Student: The target is an immunity protein from Pseudomonas: MNHIKDIIINESIADVLTALAPISSQPRIDRLYTSYRFEALGTGELWNTYEKLIIDGVLARDERGRATKGPNWKEPDFITQEKYSLTEE

The starting antibody Fv is: VH: QVQLVQSGSELKKPGASVKVSCKASEYNFTEHLMNWVKQAPGQGFEWMGWILPKFGISTYAQGFTGRFVFSLDTSVSTAYLQISSLKAEDTATYYCANEKDLYITYWGQGTTVTVSS VL: DVVMTQTPPSLPVNPGEPASISCRSSQSLGNKFEPTALHWYLQKPGQSPQLLIYKVSNRASGVPDRFSGSGSGTDFTLKISWVEAEDVGVYFCSQTYEFPLTFGGGTKLEIK

This is the structural model for those sequences.
Amino acid sequence: MNHIKDIIINESIADVLTALAPISSQPRIDRLYTSYRFEALGTGELWNTYEKLIIDGVLARDERGRATKGPNWKEPDFITQEKYSLTEE
Amino acid sequence: QVQLVQSGSELKKPGASVKVSCKASEYNFTEHLMNWVKQAPGQGFEWMGWILPKFGISTYAQGFTGRFVFSLDTSVSTAYLQISSLKAEDTATYYCANEKDLYITYWGQGTTVTVSS
Amino acid sequence: DVVMTQTPPSLPVNPGEPASISCRSSQSLGNKFEPTALHWYLQKPGQSPQLLIYKVSNRASGVPDRFSGSGSGTDFTLKISWVEAEDVGVYFCSQTYEFPLTFGGGTKLEIK
């Protein structure tokens, strides 16, 4: 079952980035939003939220510039509340 | 049926420029990524990057961040690939390819660019 | 970059025989949120590539059910249960999970 479309559409950009940025590249996340919620790219909201999460310590960057979990990182509610089935059949 | 129709093959000298066109039909041009893919003679496919037609936002693969420019004209549903300062290594067939749901769905017929002294 | 290793590079078959093509990725092509982003294309002689299978096992519209895809992790297979003359061409896998997008080296299917 493919839940990524629903996650992109329904969850806040901040929560999606908090969950995905440590495990997916920024170009990959850009493609997800381009495919399912492309207004977030065009308005700059995706990029601004990414930078805000870095500033707030939710995310950090490693020596190569890749996003990692920051000191204030915590798992978003849609994961902790098991809002989506994450098991593939 | 979605169609991507590319401009004809080109023979160029080193240092020249080329602009490949890719006209889309039978789908909403502005809502889908347009990918560009290179296939050198006897080689596999190499992804060059994509452009989002609605906003004109482009992403280039690392080897294509210089002499390669994606552009578009939404009034005629056409995407363009421009290659400047052509080198012999640019000899290849270039494809436009639309993307939907995070995979390439339809490919243009290809445009062969030959760079020869 | 994700390396896609495809075998065999050449696959001569008799009409009516099954065929199998392997694609191996240098890393997983998905995560707990996304289906595996592995796809198969056929480029028939003189034609542009056409989509056969998307997301490992889903047949594209108009693709005969004698084509099937399978696999998990890093190992993927395209199978043709019964090869027909119209199936000749170059088959290649593609991953769209990581940037840059990458492709397998191709398998040329020929009729013996």

Tutor: Every structure and outcome here is a computer prediction, not a laboratory measurement.

Student: Numbering each chain sequentially, could light tyrosine 97 to phenylalanine give a tighter hold on the target?

Tutor: No, the predicted hold stays similar, so the template, our best design so far, is unchanged. Light Tyr97, in CDR-L3, rests against the target's Arg28 and hydrogen-bonds to it through its backbone. Phenylalanine loses the packing but keeps that bond, which needs no hydroxyl.

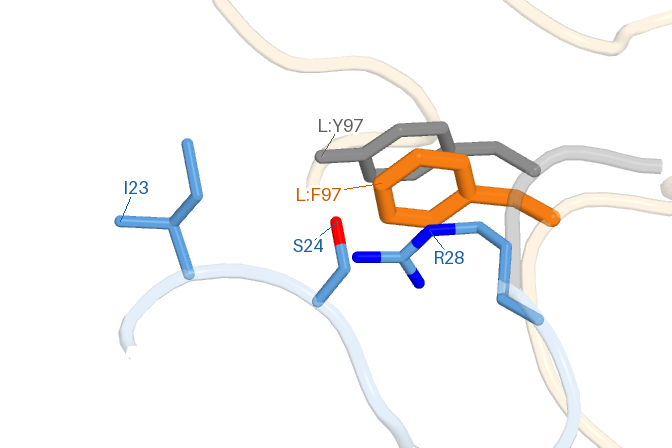
Light tyrosine 97 (gray) to phenylalanine (orange), with target Ile23, Ser24 and Arg28 in blue. Dashes in these pictures mark polar contacts in a single prediction; the text goes by what most predictions agree on, which may be fewer bonds.

Student: Is binding diminished by light phenylalanine 99 to aspartate?

Tutor: No, it is predicted to be enhanced, and this mutant becomes the template. Both residues touch target Pro27, but aspartate adds a salt bridge to target Arg31. That charge pairing probably outweighs the lost contact between heavy Trp50 and the same arginine.

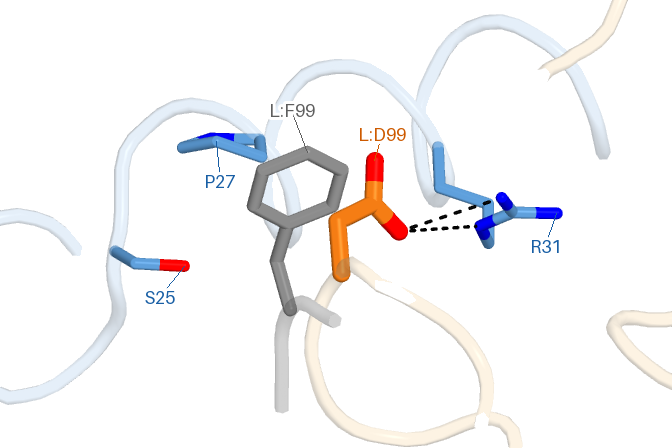
Light phenylalanine 99 to aspartate, with target Ser25, Pro27 and Arg31.

Student: Say what light tyrosine 97 to phenylalanine does on this template.

Tutor: Nothing notable; the modelled interaction holds, and the template stays. Either ring lies against target Arg28, and phenylalanine also shows the backbone hydrogen bond, with no evident benefit.

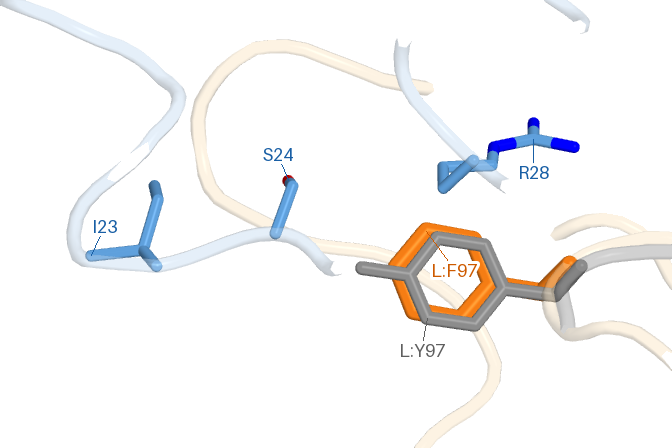
Light tyrosine 97 to phenylalanine, near target Ile23, Ser24 and Arg28.

Student: Could light phenylalanine 33 to tryptophan, with light glutamate 98 to methionine, tighten the hold?

Tutor: No, a looser hold is predicted, and both are dropped. Light Phe33, in CDR-L1, nestles among the target's hydrophobic Leu20, Ile23, Ile79 and Leu86, while light Glu98 hydrogen-bonds to target Ser25. The mutant cannot be placed reliably on the target. Tryptophan may be too bulky, and methionine is a poor hydrogen-bond partner, but either could be responsible.

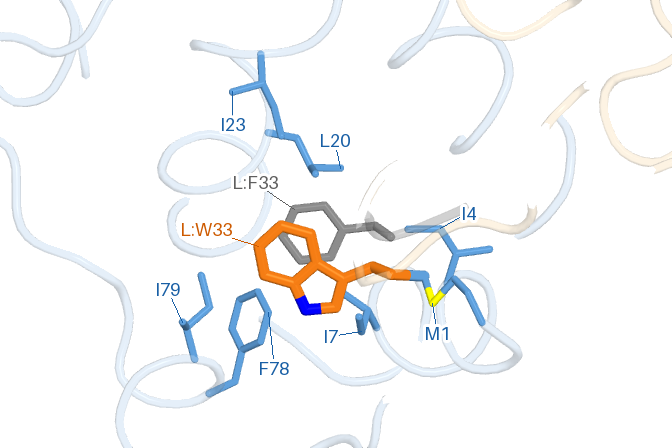
Light phenylalanine 33 to tryptophan, with target residues including Leu20, Ile23 and Ile79.

Student: Does heavy phenylalanine 55 to asparagine diminish binding?

Tutor: No, predicted binding is enhanced, giving a new template. In CDR-H2, heavy Phe55 lies across target Phe38, Glu39 and Gly42, whereas asparagine touches only Phe38. Heavy Glu31, Asp101 and Leu102 also lose packing against target Phe38, Tyr36 and Leu32, respectively. The contacts do not explain this gain.

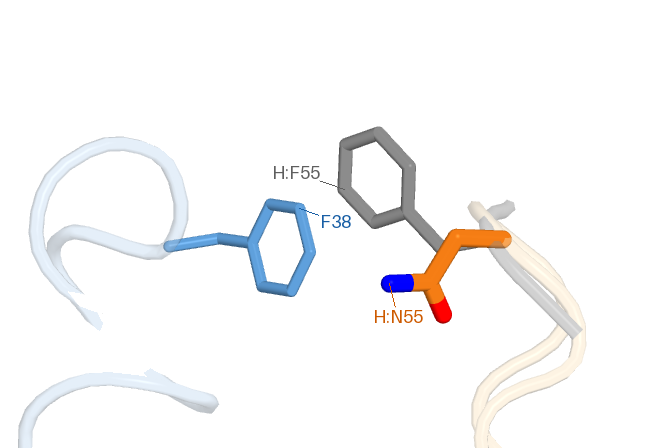
Heavy phenylalanine 55 to asparagine beside target Phe38, with the old binder laid onto the new pose.

Student: What do heavy asparagine 55 to proline and light glutamate 98 to aspartate do to the interaction?

Tutor: They loosen it in the prediction, so neither is kept. Proline still touches target Phe38, aspartate still hydrogen-bonds to target Ser25, and heavy Trp50 gains contact with target Thr34. Nothing there accounts for the decline. Proline might constrain its loop, or the shorter acid might reach less comfortably.

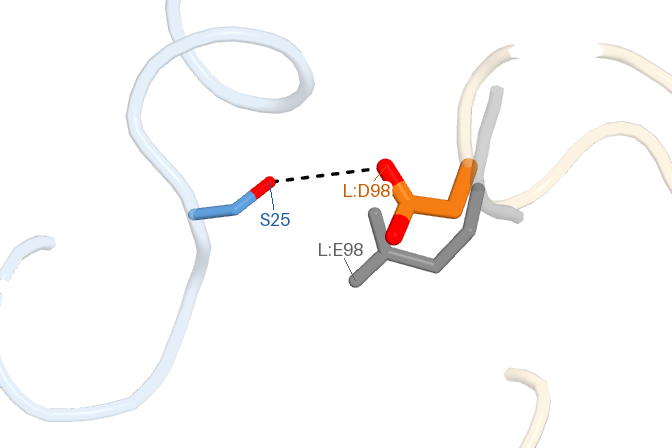
Light glutamate 98 to aspartate, with target Ser25.

Student: Could heavy asparagine 55 to arginine, plus heavy leucine 102 to glutamine, give a firmer grip?

Tutor: No, the computed grip is looser, and the template stands. Arginine trades contact with target Phe38 for a salt bridge to Glu39. Heavy Leu102, in CDR-H3, packs against target Arg31, Ser35 and Tyr36. Glutamine stays in that helical patch and adds hydrogen bonds to Arg28, Ser35 and the Arg31 backbone. Burying a polar group means stripping away its water, a cost these bonds may not repay, though the arginine could also be at fault.

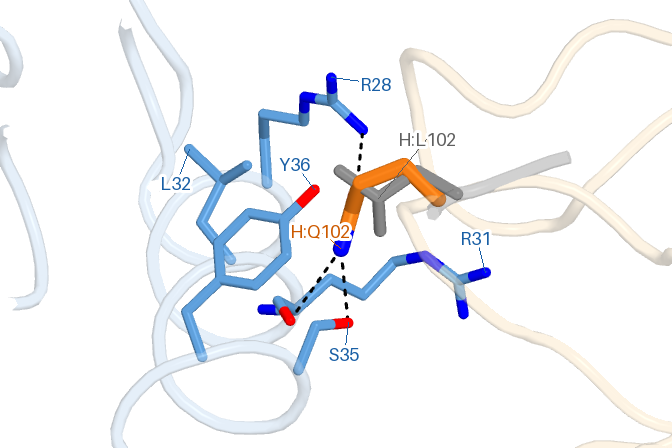
Heavy leucine 102 to glutamine, with target Arg28, Arg31, Leu32, Ser35 and Tyr36.

Student: Is binding diminished by combining heavy aspartate 101 to tyrosine, light lysine 32 to tryptophan and light phenylalanine 33 to leucine?

Tutor: Yes, predicted binding falls sharply, and all three are set aside. Heavy Asp101 hydrogen-bonds to target Tyr36, which the new tyrosine only grazes. Light Lys32 touches target Ile23; tryptophan also spreads onto Ile79 and Leu86. Next door, leucine keeps target Leu20 and Leu86 but gives up Ala19, Ile23 and Ile79. The lost bond or crowding by tryptophan could matter, but no mutation is isolated.

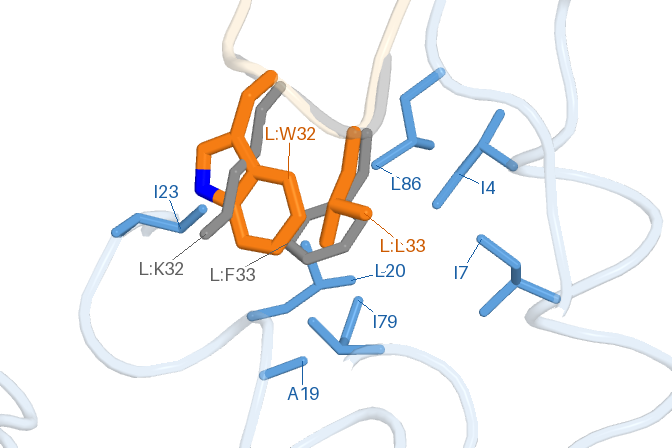
Light phenylalanine 33 to leucine and lysine 32 to tryptophan, with target residues including Leu20, Ile23, Ile79 and Leu86.

Student: Say what light tyrosine 97 to phenylalanine does now that heavy Asn55 is in place.

Tutor: The predicted interaction is much the same, and the template keeps tyrosine. As on the starting design, phenylalanine retains the backbone bond to target Arg28 without the packing. The hydroxyl seems dispensable.

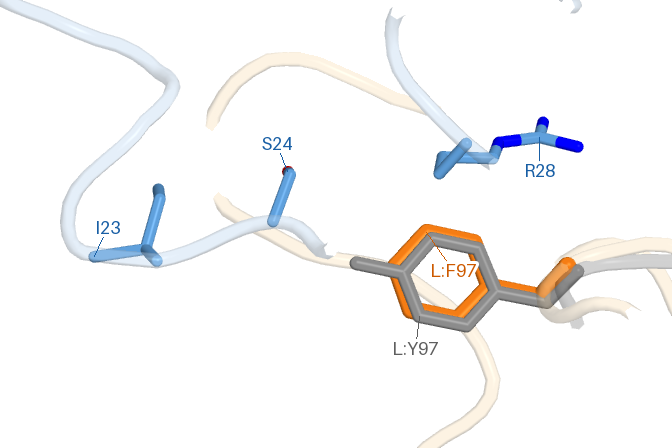
Light tyrosine 97 to phenylalanine, beside target Ile23, Ser24 and Arg28.

Student: Could heavy lysine 54 to arginine strengthen the hold?

Tutor: No, the modelled hold stays similar, so lysine remains. In this template it has no consistent target contact. Arginine reaches target Phe38 and forms a salt bridge with Glu39, while heavy Leu102 regains target Leu32. Perhaps water competes well enough for these charges that pairing them gains little.

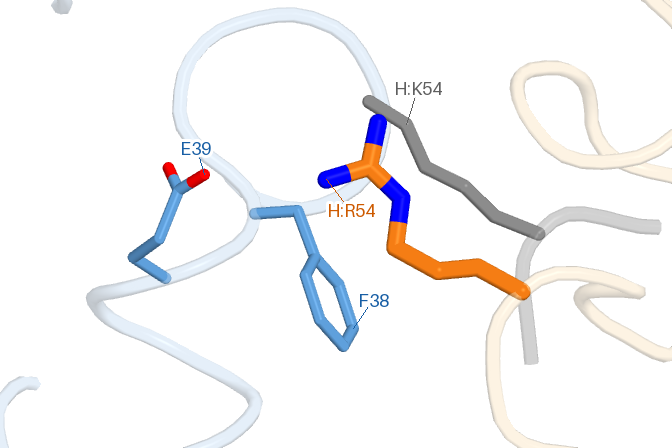
Heavy lysine 54 to arginine, with target Phe38 and Glu39.

Student: Does binding suffer with heavy glutamate 99 to tyrosine, heavy aspartate 101 to methionine and light glutamate 34 to phenylalanine?

Tutor: Yes, it is predicted to suffer badly, and the mutant is discarded. In the template, heavy Glu99 pairs with target Arg31, and heavy Asp101 hydrogen-bonds to target Tyr36. Light Glu34 pairs with target Arg28 while touching Ile4 and Leu32. No dependable pose emerges for the mutant. Removing acids from around the target's arginines is a plausible cause, though their individual shares are unknown.

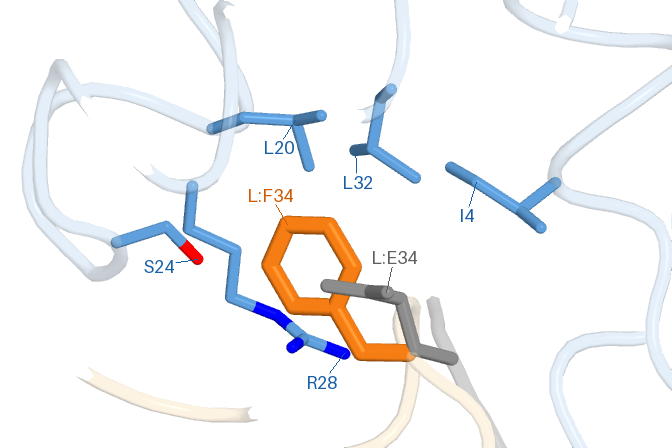
Light glutamate 34 to phenylalanine, with target Ile4, Leu20, Ser24, Arg28 and Leu32.

Student: What does light asparagine 31 to arginine do to the interaction?

Tutor: It greatly loosens the predicted interaction and is not kept. Light Asn31 sits against target Ile23 and hydrogen-bonds to Ser24. With arginine, the binder's placement becomes uncertain. A long, positive side chain probably fits poorly against this target loop, and may be repelled by the target's nearby Arg28.

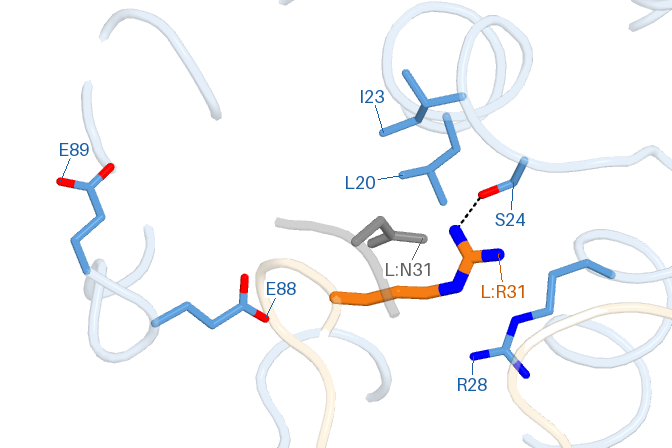
Light asparagine 31 to arginine, with target residues including Ile23, Ser24 and Arg28.

Student: Could heavy leucine 52 to lysine, together with light alanine 37 to glutamate, give a tighter hold?

Tutor: Yes, a tighter hold is predicted, and the template takes both. Heavy Leu52 rests on target Phe38; lysine instead forms a salt bridge with Asp30 and both packs against and hydrogen-bonds to Thr34. Light Ala37 has no lasting contact, but glutamate reaches target Arg28 for a salt bridge. Heavy Leu33 and Trp50 also settle against target Thr34, and Trp50 against Arg31. Each new charge meets its opposite, which likely helps, although the credit cannot be divided.

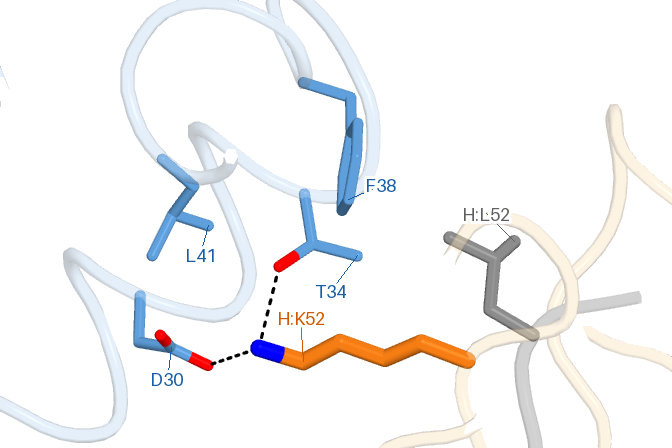
Heavy leucine 52 to lysine, with target Asp30, Thr34, Phe38 and Leu41.

Student: On this template, is binding diminished by heavy lysine 54 to arginine?

Tutor: No, predicted binding is undiminished, but no better, so the template stays. Lysine now touches target Phe38, and arginine keeps that contact while adding the salt bridge to Glu39. Again, that bridge appears to contribute little.

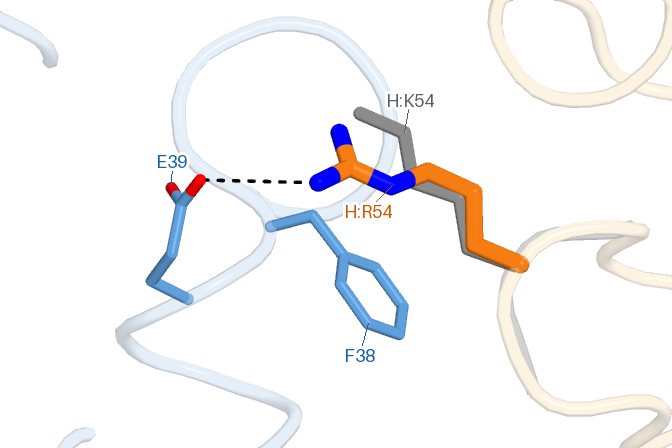
Heavy lysine 54 to arginine, beside target Phe38 and Glu39.

Student: Say what heavy leucine 33 to isoleucine, light phenylalanine 33 to leucine and light tyrosine 97 to phenylalanine do together.

Tutor: They tighten the predicted interaction, and all three enter the template. Heavy Ile33 keeps the contact with target Thr34, and light Phe97 the one with target Arg28. Light Leu33 lets go of target Ile79 but retains Ala19, Leu20, Ile23 and Leu86. Its neighbors adjust: light Asn31 hydrogen-bonds to the target's Ile23 backbone, and light Glu34 exchanges target Leu32 for Leu20 and a hydrogen bond to Ser24.

The smaller leucine may let CDR-L1 seat more closely, but it is never tested alone. It also appears in the much weaker predicted mutant with light Trp32 and heavy Tyr101, so context seems to matter.

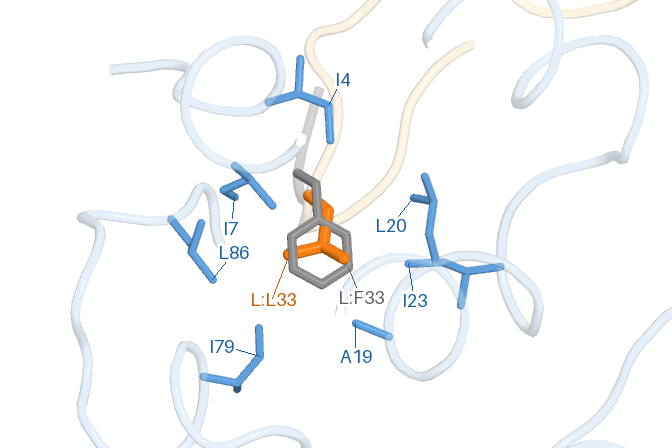
Light phenylalanine 33 to leucine, with target residues including Ala19, Leu20, Ile23, Ile79 and Leu86.

Student: Which design is best overall?

Tutor: That last mutant, with a confidently modelled interface and far better predicted binding than the start. It carries heavy Ile33, Lys52 and Asn55, and light Leu33, Glu37, Phe97 and Asp99: VH: QVQLVQSGSELKKPGASVKVSCKASEYNFTEHIMNWVKQAPGQGFEWMGWIKPKNGISTYAQGFTGRFVFSLDTSVSTAYLQISSLKAEDTATYYCANEKDLYITYWGQGTTVTVSS VL: DVVMTQTPPSLPVNPGEPASISCRSSQSLGNKLEPTELHWYLQKPGQSPQLLIYKVSNRASGVPDRFSGSGSGTDFTLKISWVEAEDVGVYFCSQTFEDPLTFGGGTKLEIK

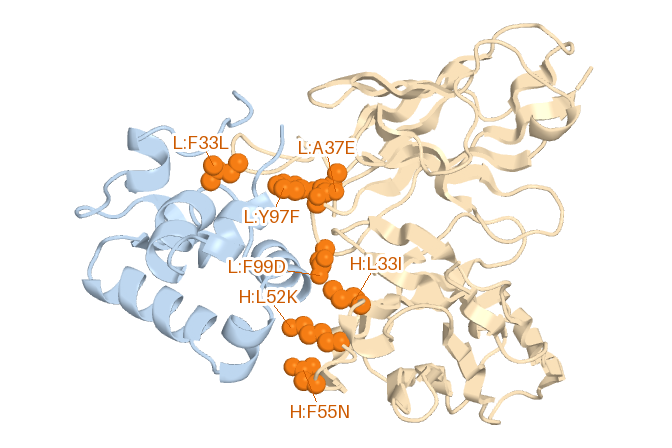
The final complex, with the target pale blue, the binder pale orange and side chains that differ from the start as orange spheres.

Student: What does this target want from a binder?

Tutor: The predictions favor acids around its helical arginines: light Glu34 and Glu37 at Arg28, and heavy Glu99 and light Asp99 at Arg31. Lysine at heavy 52 complements target Asp30 and Thr34. Nonpolar side chains suit light 33, in the target's Ala19, Leu20, Ile23 and Leu86 patch, and heavy 102, by target Leu32 and Tyr36. Compact, polar asparagine is favored at light 31 and heavy 55, while either tyrosine or phenylalanine serves at light 97.

The clearest thing to avoid is arginine at light 31. With less certainty, since these mutations come in groups, the predictions discourage tryptophan at light 32 or 33, glutamine at heavy 102, proline or arginine at heavy 55, and swapping the interface acids for hydrophobic residues. Extra contacts alone are not enough: a salt bridge to target Glu39 brings no predicted gain.